# Mutating a nanobody against a DUF3768 domain

Target, a DUF3768 domain-containing protein from Alphaproteobacteria: MDEDSVTKIRQLNDHARCNFADCQIVLTRAVQKLENLDCLFTQIQQFDVFTQANDPYGEHDFGSLRFAGETIFWKIDYYDLDRRNHSPDPSDPNVTARVLTIMLGEEY

Starting nanobody (VHH): DVQLQESGGGLVQAGGSLRLSCAASGSFFEAVLTGWWRQAPGKEREFVARIILWTSTSLADSVKGRFTISIDSAENTLALQMNRLKPEDTAVYYCFANRYGSYWGQGTQVTVSS

A model of the two together, with the target as the first chain:
Amino acid sequence: MDEDSVTKIRQLNDHARCNFADCQIVLTRAVQKLENLDCLFTQIQQFDVFTQANDPYGEHDFGSLRFAGETIFWKIDYYDLDRRNHSPDPSDPNVTARVLTIMLGEEY
Amino acid sequence: DVQLQESGGGLVQAGGSLRLSCAASGSFFEAVLTGWWRQAPGKEREFVARIILWTSTSLADSVKGRFTISIDSAENTLALQMNRLKPEDTAVYYCFANRYGSYWGQGTQVTVSS
Repeated sequence: MDEDSVTKIRQLNDHARCNFADCQIVLTRAVQKLENLDCLFTQIQQFDVFTQANDPYGEHDFGSLRFAGETIFWKIDYYDLDRRNHSPDPSDPNVTARVLTIMLGEEY
Repeated sequence: DVQLQESGGGLVQAGGSLRLSCAASGSFFEAVLTGWWRQAPGKEREFVARIILWTSTSLADSVKGRFTISIDSAENTLALQMNRLKPEDTAVYYCFANRYGSYWGQGTQVTVSS
């Protein structure tokens, strides 16, 4: 994958996470039961702890954080527009449906 | 699919109040996130208020204590009550929802005169 495509994917993922826009948001049932979801969403927007271990390809498509005594994962997956298959080109928003899923670490 | 339509904007003197409404073609209770954003001339669109899963609300610091966000389930509307308005609140206000994707309204102008 060339650097221009990775950079574009990262920008699209950061946009989706930081604005909760241009994506579908999915909360697992366990996450829906947590209190203070506004605080959780704020922490996800502000997440900036990307390391070689958790983000080896630089896409900013996954992160882990602590919230209310729980480990929370957030993850962006790239589907085609029908959401049946992987996106043919995740760097192109015209052919990609992004899904941001927020879950407990144990659900991953 | 959600179509959003704002209403309630207008011209008001500083210190006054306005109530914005947003009607949706689908139920707001099925959205993960609903809220209001605004855009002043020459500025980027900015967050004002949101409700997550109809229970958890957040307001921007600049409007805390002055604005209230709510969902009226009987009328299937999202509302923004704006009190003690300031000229800095002048902007186009956009209704936003995320349910199976992100949806924006067309916007309603709020102008606060000194």

The target's site combines a hydrophobic patch (Phe20, Ile25, Leu27, Leu37, Phe41), a polar helical face (Asp38, Thr42, Gln45) and exposed backbone from Phe20 to Ile25. Numbering is sequential along each chain, rather than by an antibody scheme.

Every structure and effect described here is computed, not measured. Each variant mutates the baseline, the best nanobody so far.

## The CDR2 and CDR3 loops

Problem: Classify the predicted effect of Ser56→Tyr + Ser58→His + Gly101→Tyr + Ser102→Asn on binding as increased, decreased or unchanged.

Solution: Greatly decreased, and no reliable complex emerges. In the baseline, CDR2's Ser56 hydrogen-bonds to the backbone of target Leu37 and Asp38, and Ser58 to Asp38. CDR3's Gly101 and Ser102 lie along the target's Ala21 to Gln24. Larger side chains may crowd these close approaches, but no single mutation can be blamed.

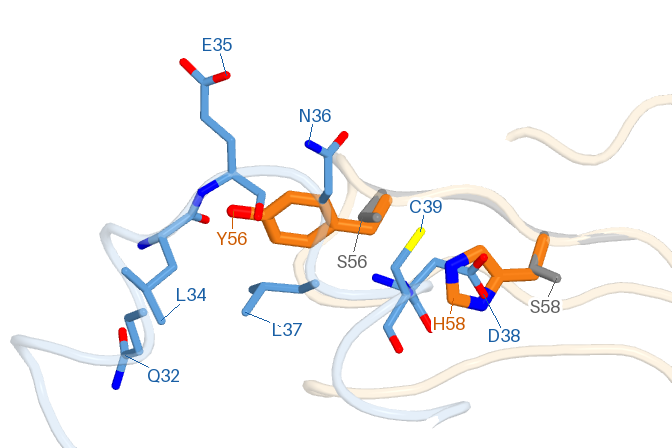
Ser56→Tyr + Ser58→His overlaid on the baseline pose near target Leu37 and Asp38, with old side chains gray, new ones orange and target residues blue. Each close-up shows one of several predicted models, with close polar atoms joined by dashes; the description keeps to bonds found in a majority of the models.

Problem: Would the Trp54→Asp variant be predicted to bind more weakly than the baseline, or more strongly?

Solution: More strongly, most likely, so it becomes the baseline. Neither residue at this CDR2 position keeps a steady hold on the target, so the contacts do not explain the gain.

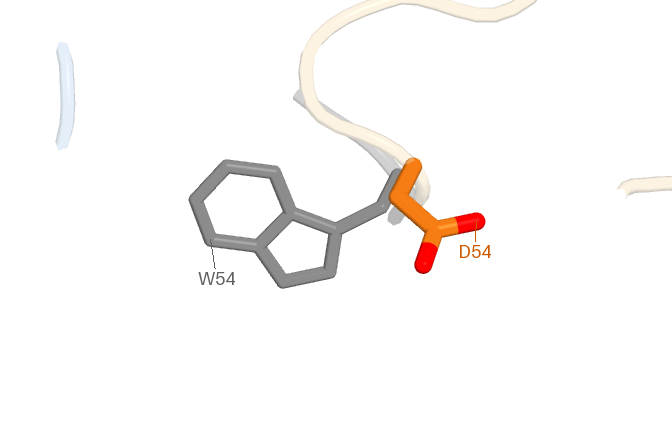
Trp54→Asp, with no target residue near enough to draw.

Problem: Can the Ser58→Arg + Tyr100→Asp variant out-bind the baseline in the model?

Solution: Yes, it can, and both mutations are kept. Ser58 by now only grazes target Asp38, whereas the long, positive arginine packs against it, forms a salt bridge and hydrogen-bonds to target Thr42. In CDR3, Asp100 retains tyrosine's backbone hydrogen bond to target Arg83, whose charge it may complement. Either mutation could contribute.

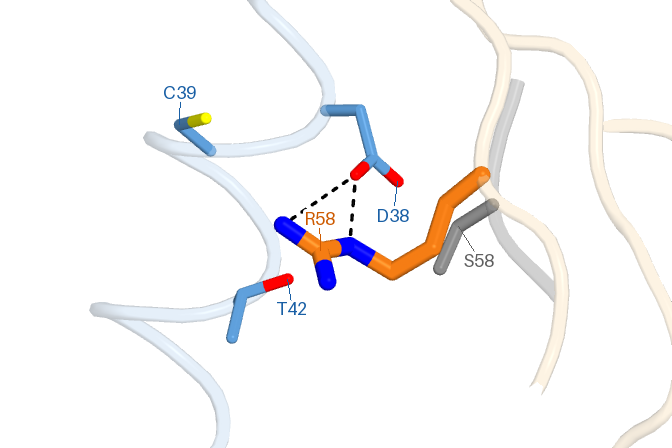
Ser58→Arg beside target Asp38, Cys39 and Thr42.

## Around the target's Leu37 and Asp38

Problem: What is the expected affinity change for Ile52→Val + Arg58→Ser?

Solution: A decrease. In CDR2, the shorter valine still packs against target Leu37 and Phe41 but no longer reaches Asp38. Serine gives up arginine's salt bridge to Asp38 and its hydrogen bond to Thr42. A new contact between binder Trp37 and target Asn19 evidently does not compensate.

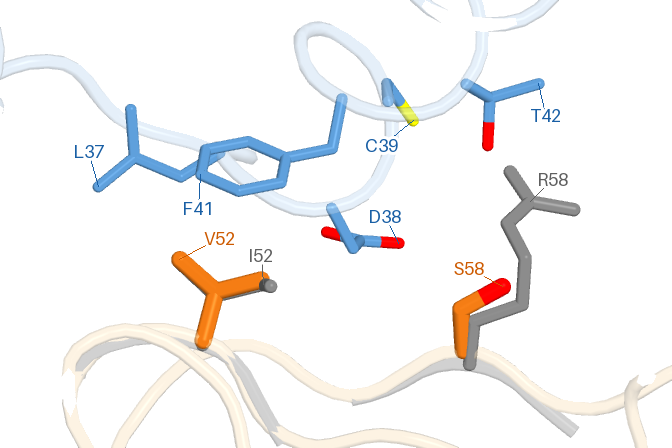
Ile52→Val + Arg58→Ser near target Leu37, Asp38, Phe41 and Thr42.

Problem: Does Leu53→Ile + Arg58→His leave predicted binding better or worse than the baseline's?

Solution: Worse. Ile53 meets the same target residues as leucine: Leu27, Gln32 and Leu37. His58 hydrogen-bonds to target Asp38, but the salt bridge and the link to Thr42 disappear. Binder Trp37 picks up target Asn19, while binder Ser56 loses its hold on target Leu37, suggesting that either mutation may shift CDR2.

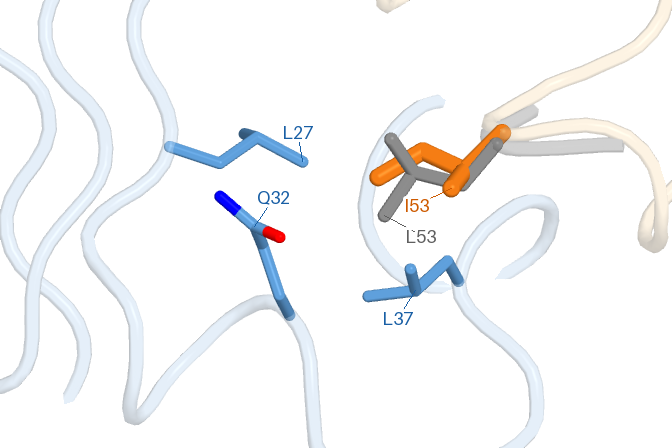
Leu53→Ile among target Leu27, Gln32 and Leu37.

Problem: What would you expect from Arg50→Ile + Phe96→Pro?

Solution: Expect much weaker binding, with no dependable pose. CDR2's Arg50 forms a salt bridge with target Asp38 and hydrogen-bonds to its backbone and to Thr42 and Gln45, which isoleucine's side chain cannot do. Proline also removes the CDR3 ring resting on target Ala21 and may distort the binder's backbone. Both are plausible causes.

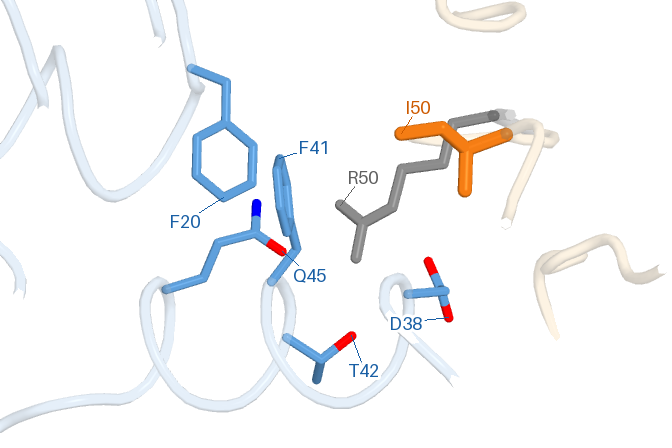
Arg50→Ile overlaid on the baseline pose near target Asp38, Thr42 and Gln45.

Problem: Is predicted binding increased, decreased or unchanged by Ile52→Val alone?

Solution: Essentially unchanged, and the baseline stands. Valine keeps the hydrophobic packing on target Leu37 and Phe41, and the lost touch on Asp38 seems dispensable. This points to Arg58→Ser as the costly half of the earlier pair.

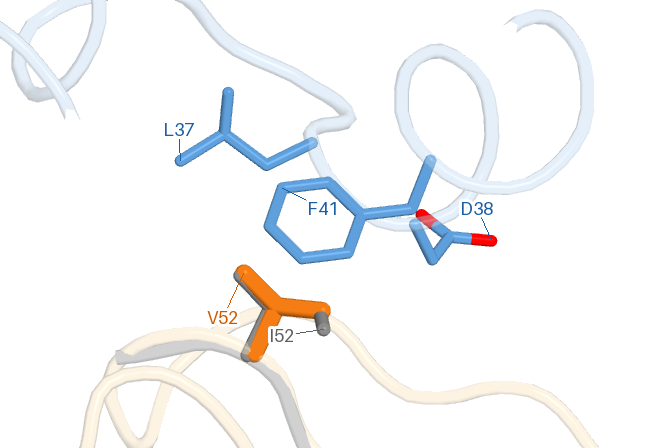
Ile52→Val beside target Leu37, Asp38 and Phe41.

Problem: Would the modelled Ser56→Asn variant bind more weakly or more strongly?

Solution: More weakly, most likely. Serine's small hydroxyl hydrogen-bonds to the backbone of target Leu37 and Asp38, and the residue packs against both. Asparagine holds only Leu37. Polarity alone appears insufficient here, and size and geometry probably matter too.

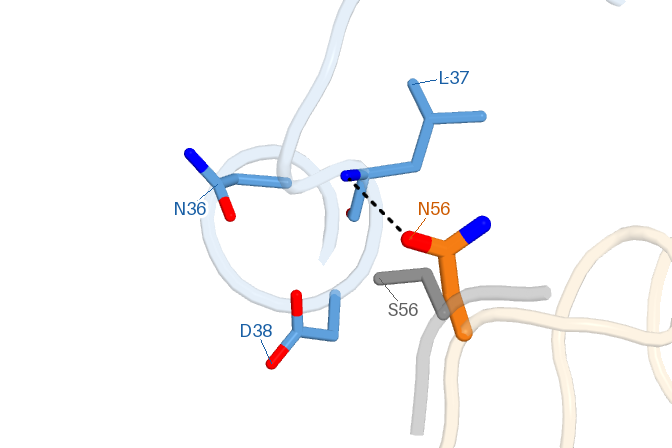
Ser56→Asn beside target Asn36, Leu37 and Asp38.

Problem: Is Leu33→Ile + Arg50→Leu + Leu53→Ile + Ser56→Gln predicted to out-bind the baseline?

Solution: No, it falls far short. CDR1's Ile33 still packs on target Phe20 and Phe41, and Ile53 keeps its partners. The longer Gln56 bonds to the backbone of target Leu34, Asn36 and Leu37 but abandons Asp38. Nonpolar Leu50 loses arginine's entire network with Asp38, Thr42 and Gln45, a likely cause, though not an isolated one.

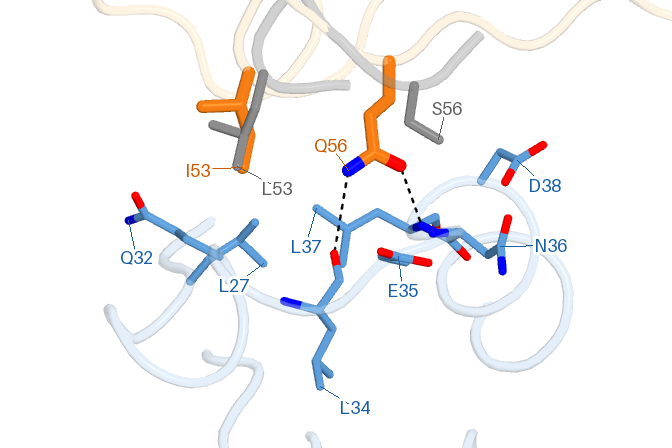
Ser56→Gln + Leu53→Ile near target Leu27, Gln32 and Leu34 to Asp38.

## CDR3 along the target's strand

Problem: What affinity change is expected for Asn98→Ile?

Solution: A large decrease, and the model finds no convincing complex. Asn98 hydrogen-bonds to the backbone of target Phe20, Cys23 and Ile25 and packs on Ile25. Isoleucine is similar in size but lacks the amide, so it probably leaves those backbone groups without a partner.

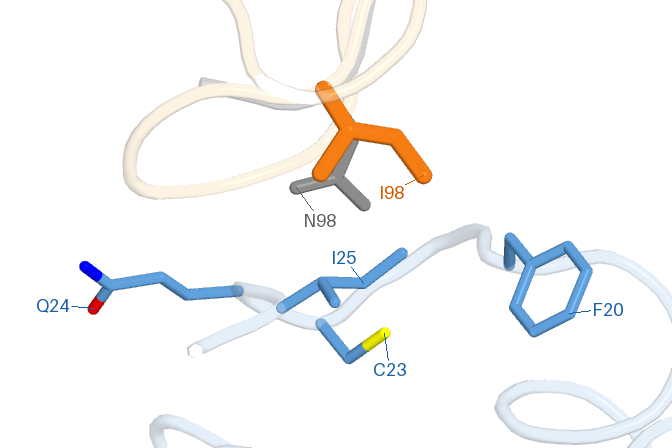
Asn98→Ile overlaid on the baseline pose near target Phe20, Cys23, Gln24 and Ile25.

Problem: Does Gly101→Val leave the nanobody binding better or worse, as computed?

Solution: Worse. Glycine only skims target Cys23 and Gln24, and valine does no more with Cys23 and Arg83. Meanwhile, binder Phe96 loses its packing on target Ala21. A branched side chain may push CDR3 away from a shape that glycine permits.

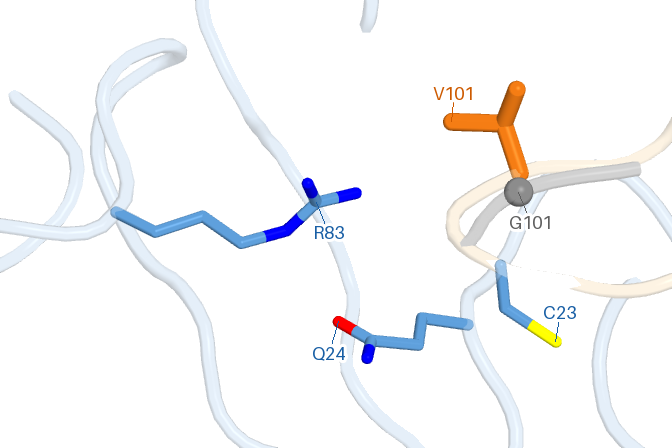
Gly101→Val near target Cys23, Gln24 and Arg83.

## Across the binding loops

Problem: What would you expect if Phe29→Leu + Ile52→Val + Arg58→Gly + Arg99→Ser were applied?

Solution: Expect stronger binding, probably, and all four enter the baseline. Where Arg99 merely brushed target Gln24 and Ile25, Ser99 makes a backbone hydrogen bond to Gln24, perhaps because CDR3 settles closer. CDR1's position 29 has no lasting target contact before or after, and Val52 still packs on target Leu37 and Phe41. Gly58 surrenders arginine's bonds to Asp38 and Thr42, so these are not essential in this combination. No one mutation can take the credit.

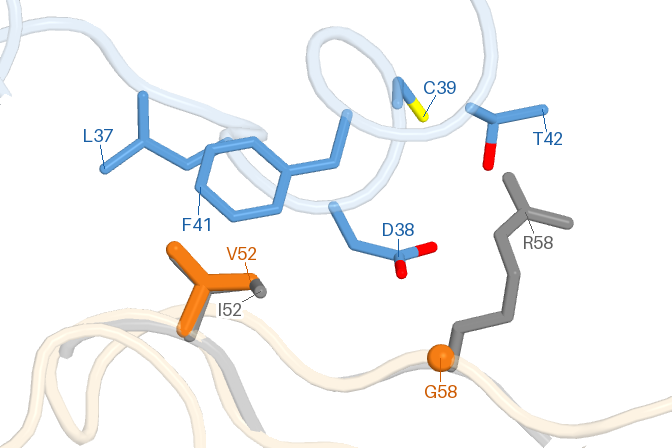
Ile52→Val + Arg58→Gly near target Leu37, Asp38, Phe41 and Thr42.

Problem: Classify the predicted effect of Val52→Thr + Leu53→Tyr + Ser56→Pro + Ser99→Ile on binding.

Solution: Sharply decreased, without a trustworthy pose. Threonine brings a hydroxyl to the hydrophobic contact with target Leu37 and Phe41, and tyrosine adds bulk near Leu27 and Gln32. Proline removes Ser56's hydroxyl, while isoleucine may disturb position 99's backbone bond to target Gln24. Their effects cannot be separated.

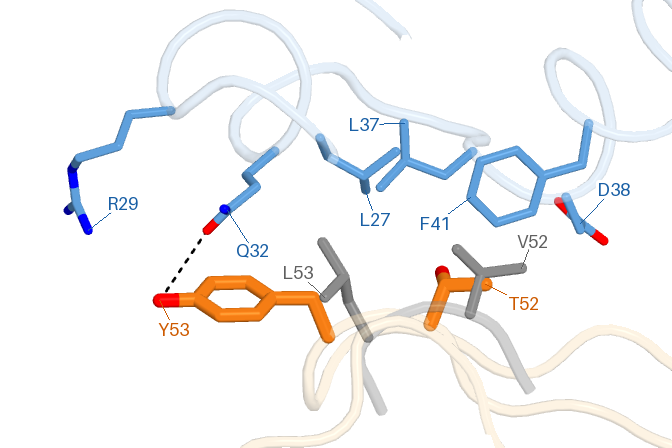
Val52→Thr + Leu53→Tyr near target Leu27, Gln32, Leu37 and Phe41.

Problem: Would Thr55→Gly be predicted to weaken binding or strengthen it?

Solution: Weaken it greatly, most likely, and no credible complex forms. Thr55 has no steady target contact, so lost contacts cannot account for this. Glycine may loosen the CDR2 turn that positions the binder's Leu53 and Ser56.

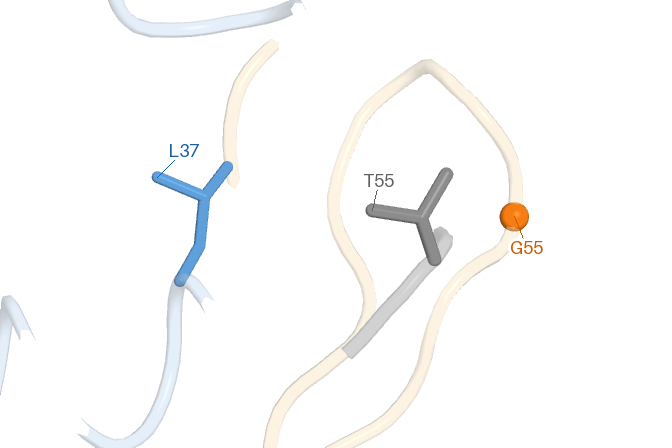
Thr55→Gly near target Leu37.

Problem: Can Val52→Ile + Leu53→Ile + Gly58→Ser + Asp100→Arg out-bind the baseline in the model?

Solution: No, it falls far short. Ile52 regains target Asp38, Ser58 hydrogen-bonds to it, Ile53 keeps leucine's partners, and Arg100 retains the backbone bond to target Arg83. These contacts do not explain the drop. Repulsion between Arg100 and Arg83 is one possibility, and a poorer fit of the branched Ile53 is another.

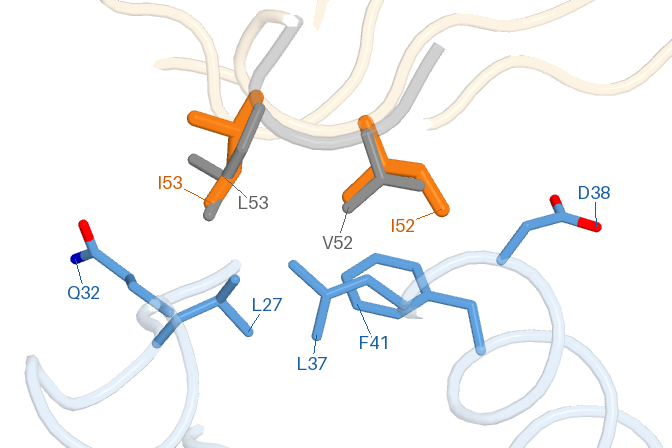
Leu53→Ile + Val52→Ile near target Leu27, Gln32, Leu37, Asp38 and Phe41.

Problem: What is the expected affinity change for Val32→Ile + Arg50→His + Ser56→Arg + Gly101→Asp?

Solution: A large decrease, with no reliable binding pose. CDR1's Val32 sits against target Ile25, Leu27 and Phe41, where isoleucine adds bulk. Histidine lacks Arg50's reach and dependable charge for target Asp38. Arg56 and Asp101 enlarge positions where bigger residues have already fared poorly. Any of these could contribute.

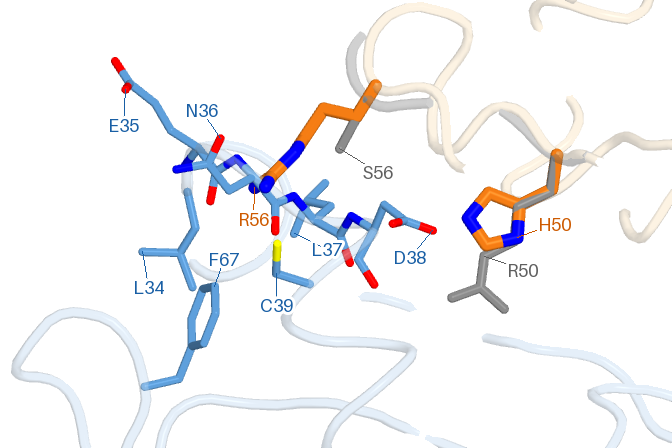
Ser56→Arg + Arg50→His overlaid on the baseline pose near target Asn36, Leu37 and Asp38.

## What the target wants

The best design carries Phe29→Leu + Ile52→Val + Trp54→Asp + Ser58→Gly + Arg99→Ser + Tyr100→Asp. It is predicted to bind far better than the starting nanobody, with a confidently modelled interface.

Final sequence: DVQLQESGGGLVQAGGSLRLSCAASGSFLEAVLTGWWRQAPGKEREFVARIVLDTSTGLADSVKGRFTISIDSAENTLALQMNRLKPEDTAVYYCFANSDGSYWGQGTQVTVSS

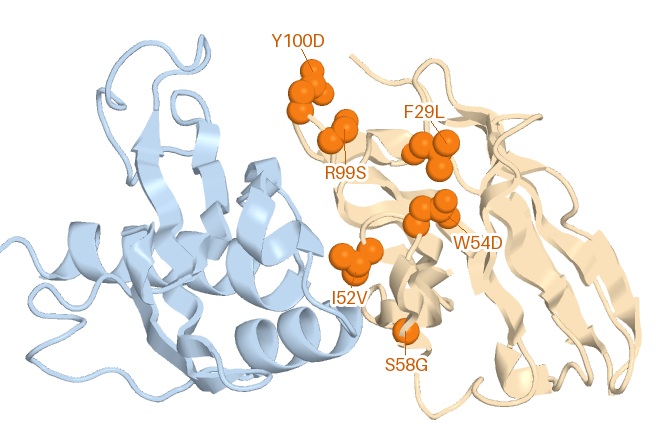
The whole final complex, with the target pale blue, the binder pale orange and side chains that differ from the start as orange spheres.

The predictions favor aliphatic binder residues on the target's hydrophobic patch: Val32, Leu33, valine or isoleucine at 52, and Leu53. Every variant with Ile53 does worse, although that mutation never appears alone.

They also favor well-placed polar groups. The binder's Asn98 bonds to the backbone of target Phe20, Cys23 and Ile25, and its small Ser56 to that of Leu37 and Asp38. Each suffers from a single substitution. Binder Arg50 engages target Asp38, Thr42 and Gln45, and every combination replacing it does far worse.

Elsewhere on the binder, Asp54 is preferred to tryptophan, while Ser99, Asp100 and either arginine or glycine at 58 have support only in combinations. Phe96 and Ser102 cover target Ala21. The predictions argue against a hydrophobic residue at 98, added bulk at 56 or 101, glycine at 55, loss of Arg50 and, less certainly, a positive charge facing target Arg83.